Q: The target is an ArsR family transcriptional regulator from Actinomycetes, possibly just one domain of it.

Target sequence: MIAELEVLSALSDPTRWELLNEIADRGGSTATVLAVGRPVSRQAVVKHLGVLERAGLVTGRRAGREMRYVVRAERLDQTARWMAEAASRWDARLATIKELAENPDA

Starting minibinder, 90 residues: SFIFIGLFFYLIANDFFFRWLDKNGMESPEVIDEIIKHLKGNIKFLEGLLEEAEKEEETEDVKKFKKIVKRSIKKEKEVVEALEKKKRRS

Computed backbone of the complex, before any changes:
């Protein structure tokens, strides 16, 4: 739960969501490349990448003079699994409530 | 984008409500009223998510999201109807 909340908190910002998707699409990227064509500075992109990295969504490695970031899927997979399990539990509960409501034994 | 985060919070709220319901059961009219209230709030929230999804580019992920949300709305409305009918019999 805490790890899943960190993931969703990190992704609640539109810029961070877009950065994560672009890194995934490119197979990795740098703050310089990611800042191209965006209304935010390279420094702002670096700060956003730090938030994504702290949440475990990307990892940075030195590539020459810059850090190159790649997506880490593990936390996203954990979050997706939690969501699927929660949805399944809720669906089962809705079905039970409906059955009990439709039972004429009252 | 952010429509998936909304779905996550919907699931969290349901999980907490589920725990409350386990402690109380469905035998009292007051608990049935609380279930109806929660489900109506869910329907309104999900309709809001669907409205936000209509503003997004129609990717395959957005199409799947809309389909899931529409099914959830239908299921919750069916439960509300069943509960309101039960109240009238009781």
């Amino acid at each position: 739960m805490i790890a899943e909340l960190e993931v969703l908190s990190a992704l609640s910002d539109p810029t961070r969501w877009e950065l994560l998707n672009e890194i995934a699409d490119r197979g990795g990227s740098t703050a310089t490349v990611l800042a191209v064509g965006r209304p935010v500075s390279r420094q702002a992109v670096v700060k956003h990448l730090g938030v994504l990295e702290r949440a475990g969504l990307v990892t940075g490695r030195r590539a020459g003079r810059e850090m190159r970031y790649v997506v880490r899927a593990e936390r996203l997979d954990q979050t997706a699994r939690w969501m699927a399990e929660a949805a399944s539990r809720w669906d089962a509960r809705l079905a039970t409530i409906k059955e009990l409501a439709e039972n004429p034994d009252a | 984008s952010f429509i998936f985060i909304g779905l996550f919070f919907y699931l969290i709220a349901n999980d907490f409500f589920f725990r409350w319901l386990d402690k109380n059961g469905m035998e009292s009219p007051e608990v049935i009223d609380e279930i109806i209230k929660h489900l109506k709030g869910n329907i309104k929230f999900l309709e809001g998510l669907l409205e936000e999804a209509e503003k997004e580019e129609e990717t395959e992920d957005v199409k799947k999201f809309k389909k899931i949300v529409k099914r959830s709305i239908k299921k919750e409305k069916e439960v509300v109807e069943a509960l309101e009918k039960k109240k009238r019999r009781s």

How does this design sit on the target?

A: Binder helix 1 lays F8, L11 and I12 against a hydrophobic patch around target W82. Binder Y10 and E76 hydrogen-bond to target W90, while helix 3 runs along target L94, I97 and A101. Salt bridges reach target R89, D91, R93 and K98. All structures here, and the binding outcomes drawn from them, are computed rather than measured.

Q: The first step is M26W, at a binder loop residue resting on target I97 and L100. Is this variant predicted to bind more strongly?

A: No, it appears comparable, so the start remains the incumbent, our best design so far. Tryptophan meets the same partners, while binder L7 and L21 lose contacts. The extra bulk seems to add little.

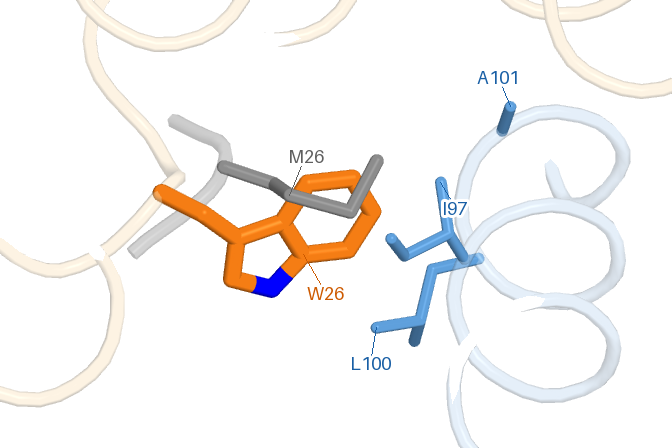
Binder M26W, with the old side chain gray, the new one orange, and target I97, L100 and A101 blue. In every panel, a dashed line is a polar contact in that particular model; only those that persist from model to model count as bonds in the text.

Q: Binder S1 touches target W17, and binder N14 touches target W90. Is a variant with S1F and N14V predicted to bind worse than the incumbent?

A: Yes, it is worse. The binder cannot be placed reliably, so its new contacts are unknown, and neither mutation can be blamed alone.

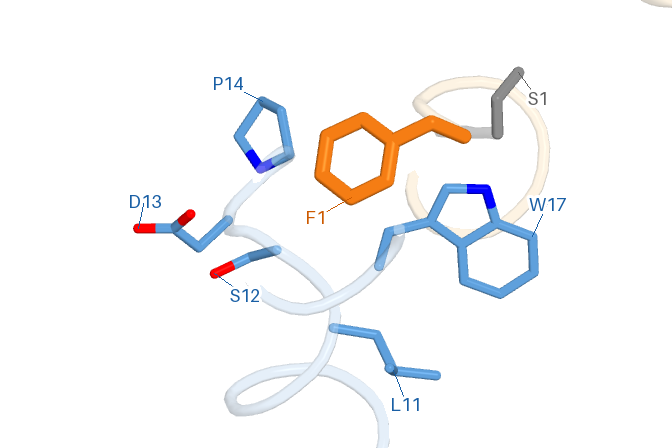
Binder S1F beside target L11, S12, D13, P14 and W17.

Q: Binder F16, in helix 1, has no consistent contact with the target. Is binding predicted to be better with F16L?

A: Yes, far better, and this becomes the incumbent. Leucine also lacks a consistent contact, but binder I5 now reaches target W17, binder F8 target V7, and binder I12 target L5, while binder L7 leaves target M83. The benefit looks indirect: a smaller side chain may let helix 1 settle more snugly.

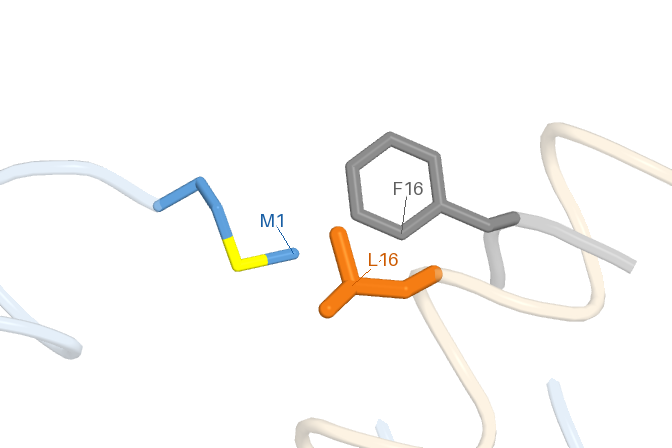
Binder F16L with target M1.

Q: Binder Y10, in helix 1, hydrogen-bonds to target W90. What happens to predicted binding with Y10F?

A: It gets much weaker. Without the hydroxyl, the ring loses that bond and only grazes W90. Binder F2 and I5 also lose contact with target W17, suggesting that this hydrogen bond helps position the whole helix.

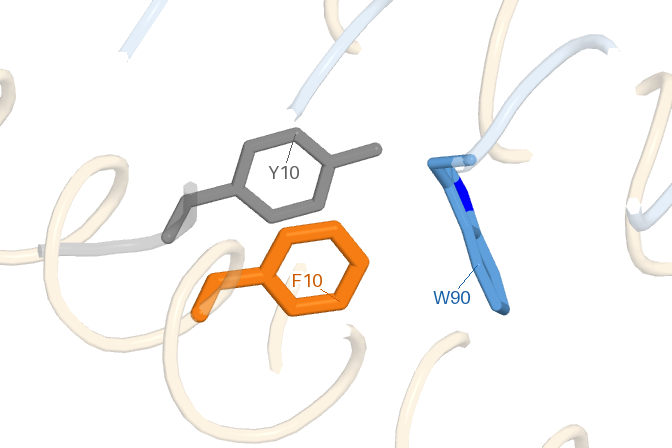
Binder Y10F with target W90.

Q: Back in the loop, binder M26 lies against target I97 and L100. Does M26Y weaken predicted binding?

A: No, binding looks unaffected, and methionine stays. Tyrosine keeps both partners and adds packing and a hydrogen bond with target R93. That bond may do little more than replace one to water.

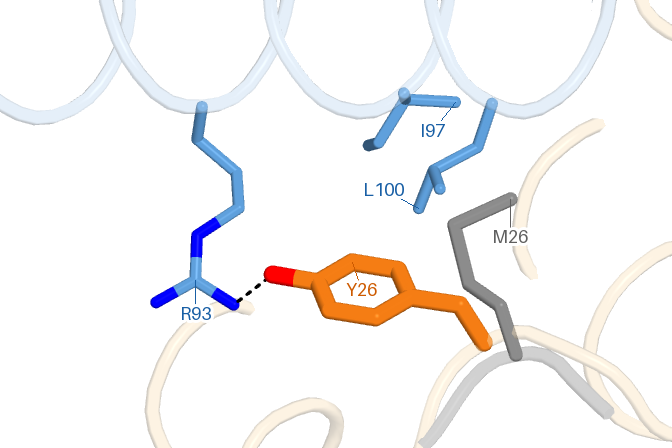
Binder M26Y with target R93, I97 and L100.

Q: Binder D15, in helix 1, touches target M1 and W82 and forms a salt bridge with target R89. Is the D15E variant predicted to bind more strongly?

A: Yes, it appears to, and D15E is carried forward. Glutamate keeps those interactions and also reaches target A86. Binder I12 gains target E4, and binder L16 gains target M1. The extra methylene probably improves the fit while preserving the charge pair.

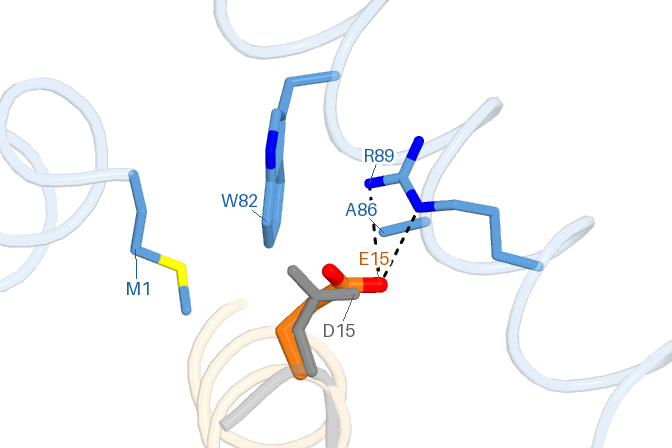
Binder D15E with target M1, W82, A86 and R89.

Q: Binder I12 nestles among target E4, L5, L8 and W82, and binder E15 has the contacts just described. Is I12F with E15M predicted to bind worse than the incumbent?

A: Yes, it is worse. Phenylalanine keeps the same partners, but methionine retains only target W82, and binder L16 loses target M1. Losing the salt bridge to target R89 is a plausible cause, though the two mutations' effects cannot be separated.

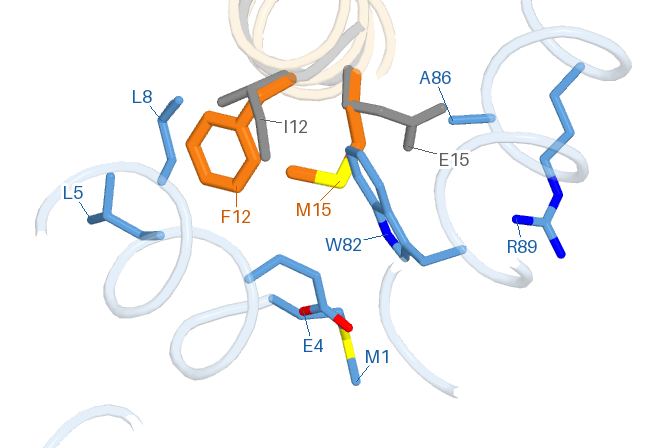
Binder I12F and E15M with target M1, E4, L5, L8, W82, A86 and R89.

Q: Binder A82, in helix 3, only brushes target K98, A101 and E102. Is binding expected to be better with A82K?

A: No, worse. Lysine lies against K98 and E102 and forms a salt bridge with the latter, so the added contacts do not explain the result. Crowding, or the like charge of target K98, might outweigh them.

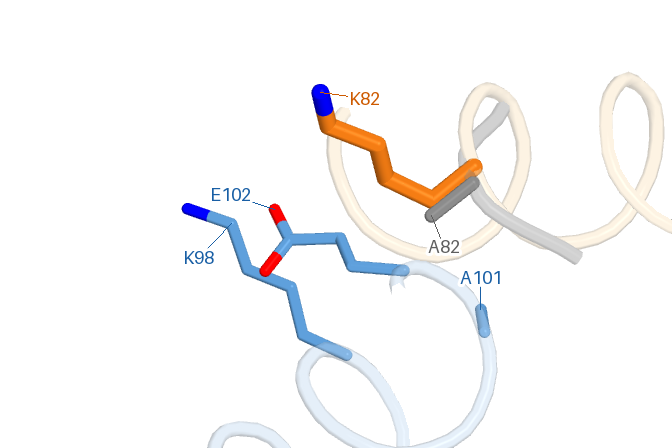
Binder A82K with target K98, A101 and E102.

Q: Binder F2, at the start of helix 1, covers target S12, P14 and W17. What happens to modelled binding with F2M?

A: Nothing really; it is roughly unchanged, and the incumbent stands. Methionine keeps only S12, which suggests the ring's other contacts are dispensable.

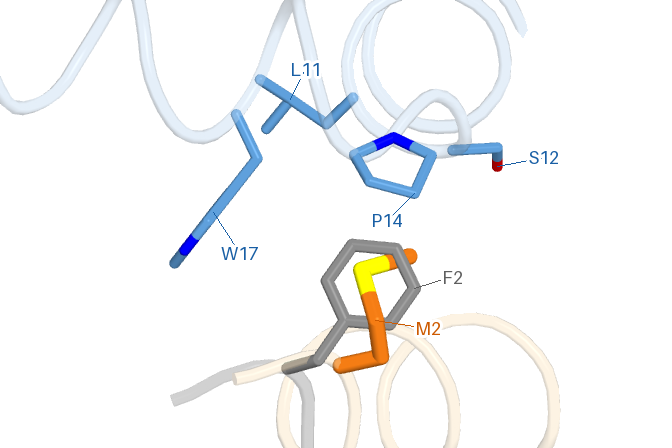
Binder F2M with target L11, S12, P14 and W17.

Q: Binder F8, in helix 1, is surrounded by target E4, V7, L8, T79, W82 and M83. Does F8H weaken predicted binding?

A: Yes, it does. Histidine hydrogen-bonds to E4 and keeps the other partners except T79, while binder L7 regains target M83. A smaller, more polar ring probably suits this largely hydrophobic pocket less well.

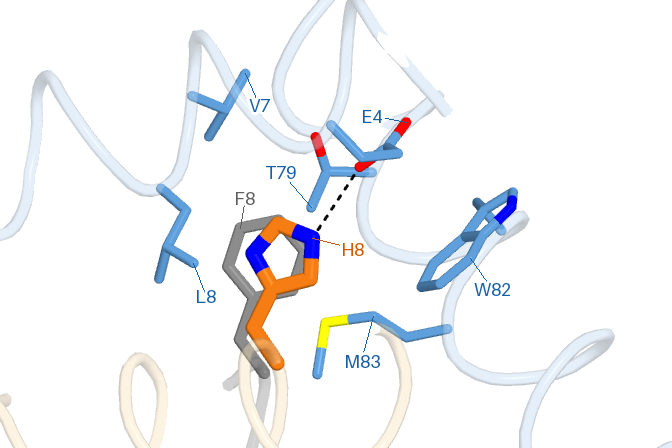
Binder F8H among target E4, V7, L8, T79, W82 and M83.

Q: Binder E76, in helix 3, hydrogen-bonds to target W90 and leans on both it and target L94. Is the E76W variant predicted to bind more strongly?

A: No, it appears to bind more weakly. Tryptophan keeps only L94, and the binder shifts. Binder S1 gains backbone hydrogen bonds with target L11 and S12, while binder F2 and I5 leave target W17. The new contacts apparently cannot make up for the looser hold on W90.

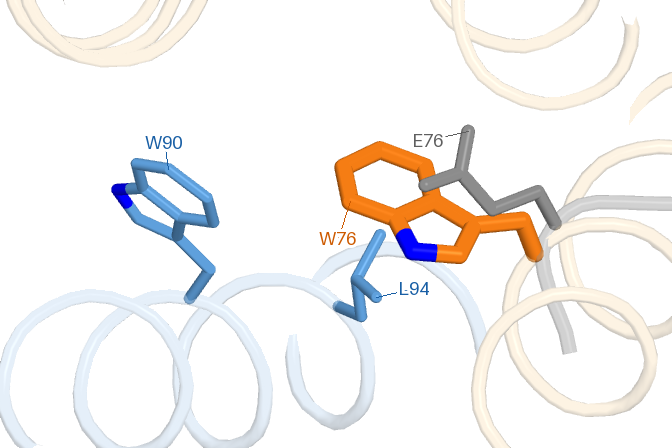
Binder E76W with target W90 and L94.

Q: Binder A82 still skims target K98, A101 and E102. Is the A82N variant predicted to bind worse than the incumbent?

A: Yes, it is worse. Asparagine makes the same faint contacts, so these offer no explanation. Since lysine also loses here, alanine's small size and strong preference for helices may be what counts.

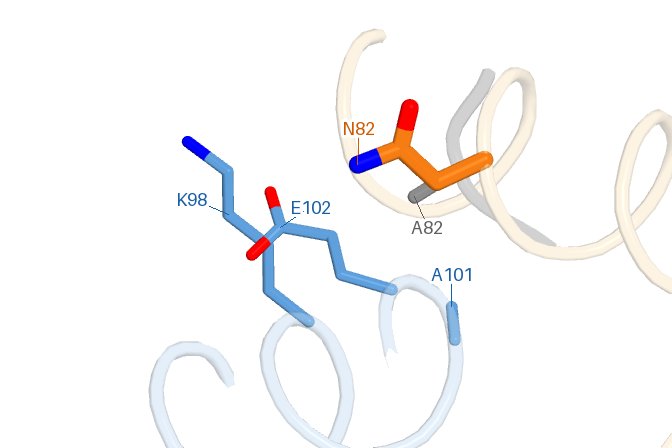
Binder A82N with target K98, A101 and E102.

Q: Binder F8 occupies the pocket that includes target V7, L8, W82 and M83. Is binding predicted to be better with F8R?

A: No, far worse. No dependable binding arrangement emerges, so there are no new contacts to describe. Burying a charge among hydrophobic side chains is probably costly, in line with the milder loss for histidine.

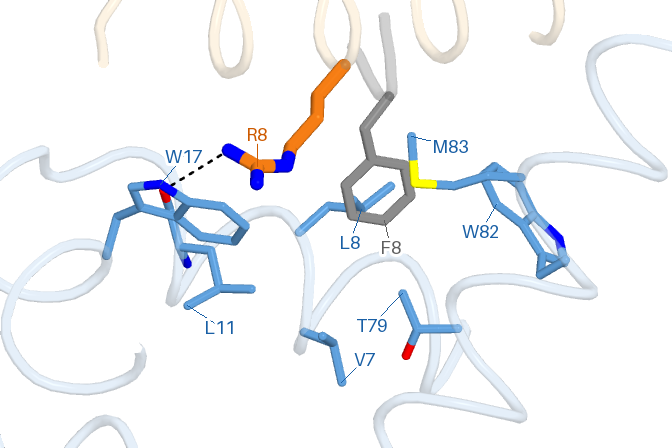
Binder F8R with target V7, L8, L11, W17, T79, W82 and M83.

Q: Binder I12, one helical turn along, contacts target E4, L5, L8 and W82. What happens to predicted binding with I12W?

A: It gets far weaker. Tryptophan gives up those partners and meets only target M1. Binder F2, F8 and E15 lose contacts too. The large ring seems not to fit the space that isoleucine fills.

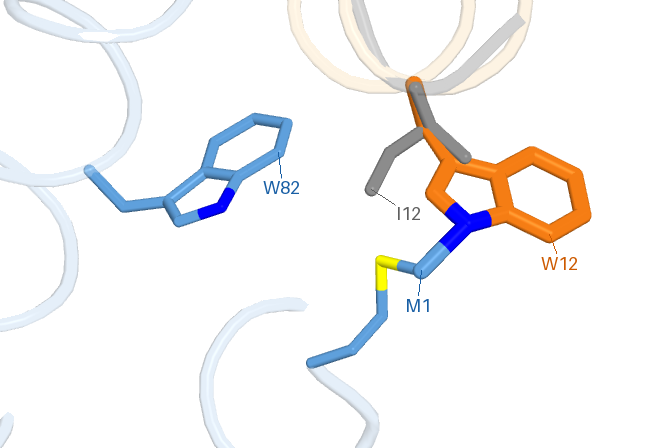
Binder I12W with target M1 and W82, the old binder overlaid on the new pose.

Q: Binder I5, in helix 1, rests against target L11 and W17. Does I5V weaken predicted binding?

A: No, it strengthens it, and I5V joins the incumbent. Valine has the same partners, so the contacts leave the gain unexplained. A slightly shorter hydrophobic side chain may simply fit more easily.

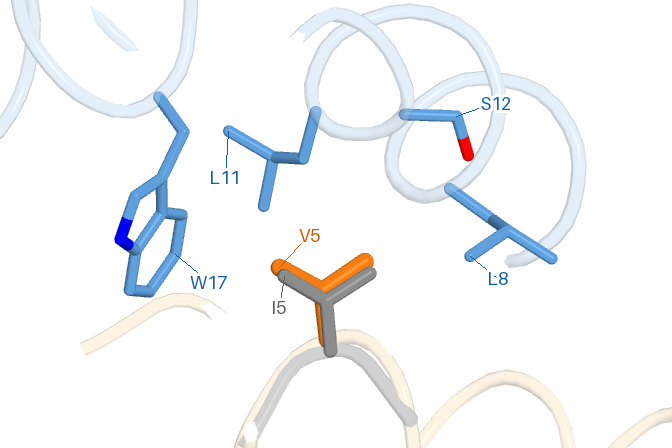
Binder I5V with target L8, L11, S12 and W17.

Q: Binder F9, also in helix 1, touches target L8. Is the F9A variant predicted to bind more strongly?

A: No, it appears comparable, so phenylalanine stays. Alanine still reaches L8, suggesting that the ring contributes little, unlike that of neighboring binder F8.

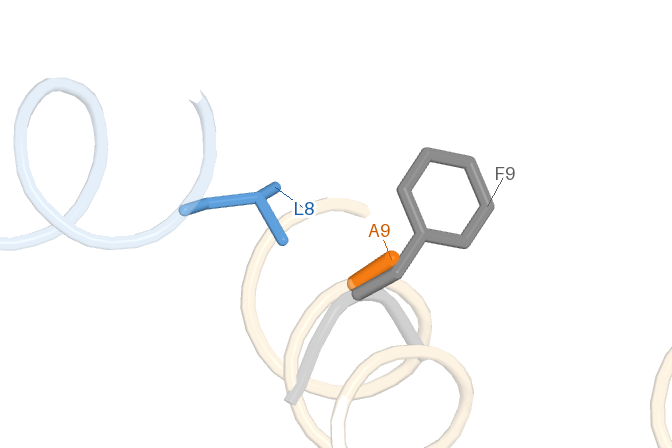
Binder F9A with target L8.

Q: Binder M26 contacts target I97 and L100, while binder E76 touches target L94 and hydrogen-bonds to target W90. Is M26V with E76V predicted to bind worse than the incumbent?

A: Yes, far worse. Binder V26 only grazes L100, and binder V76 only grazes L94. Target W90 loses its bond to position 76 and its contact with binder H38, though it gains packing with binder Y10. The lost bond echoes E76W, but either mutation could contribute.

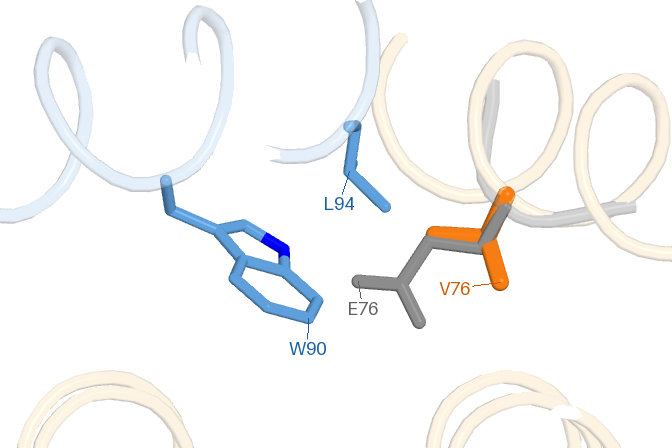
Binder E76V with target W90 and L94.

Q: Neither binder R19, in helix 1, nor binder E34, in helix 2, contacts the target consistently. Is binding predicted to be better with R19E and E34K?

A: Yes, better, and both are kept. Binder E19 just brushes target M1, and binder K34 still has no regular partner, so direct contacts hardly explain it. Longer-range electrostatics or binder stability might, and neither mutation can be credited alone.

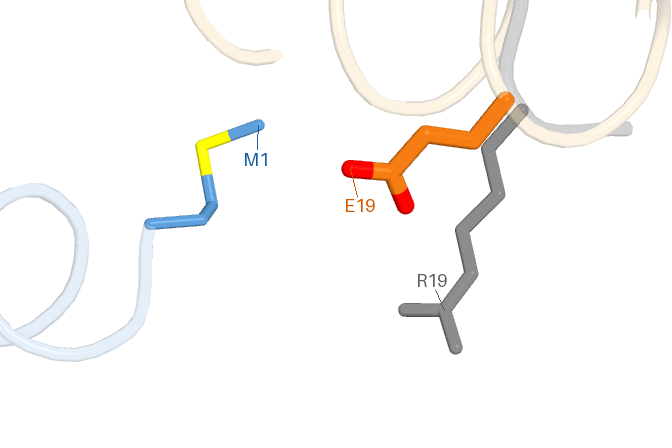
Binder R19E with target M1.

Q: Which design comes out best overall?

A: The one carrying I5V, D15E, F16L, R19E and E34K. It is predicted to bind far better than the start, with a confidently modelled interface.

Its sequence: SFIFVGLFFYLIANELFFEWLDKNGMESPEVIDKIIKHLKGNIKFLEGLLEEAEKEEETEDVKKFKKIVKRSIKKEKEVVEALEKKKRRS

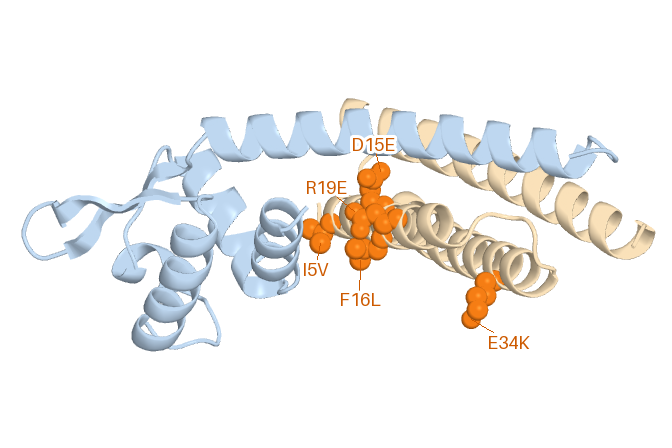
The whole final complex, with the target pale blue, the binder pale orange and the side chains that differ from the start as orange spheres.

Q: What does this target want from a binder?

A: The predictions favor a close hydrophobic fit around target L8, W82 and M83, with phenylalanine at binder position 8 and isoleucine at 12. Around target W90, they favor hydrogen bonds from binder Y10 and E76. Between these sites, glutamate at binder position 15 pairs with target R89. Binder L11, V79 and L83 add hydrophobic contacts, though no step tests them.

Modest size is favored elsewhere on the binder: valine at 5, leucine at 16 and alanine at 82. Binder E19 and K34 are supported only as a pair. Position 2 tolerates methionine, 9 alanine, and 26 tyrosine or tryptophan, all without predicted gain.

The predictions argue against polar or charged side chains at binder position 8, tryptophan at 12, lysine or asparagine at 82, and removing either hydrogen bond to target W90. An added contact alone is a poor guide to predicted binding.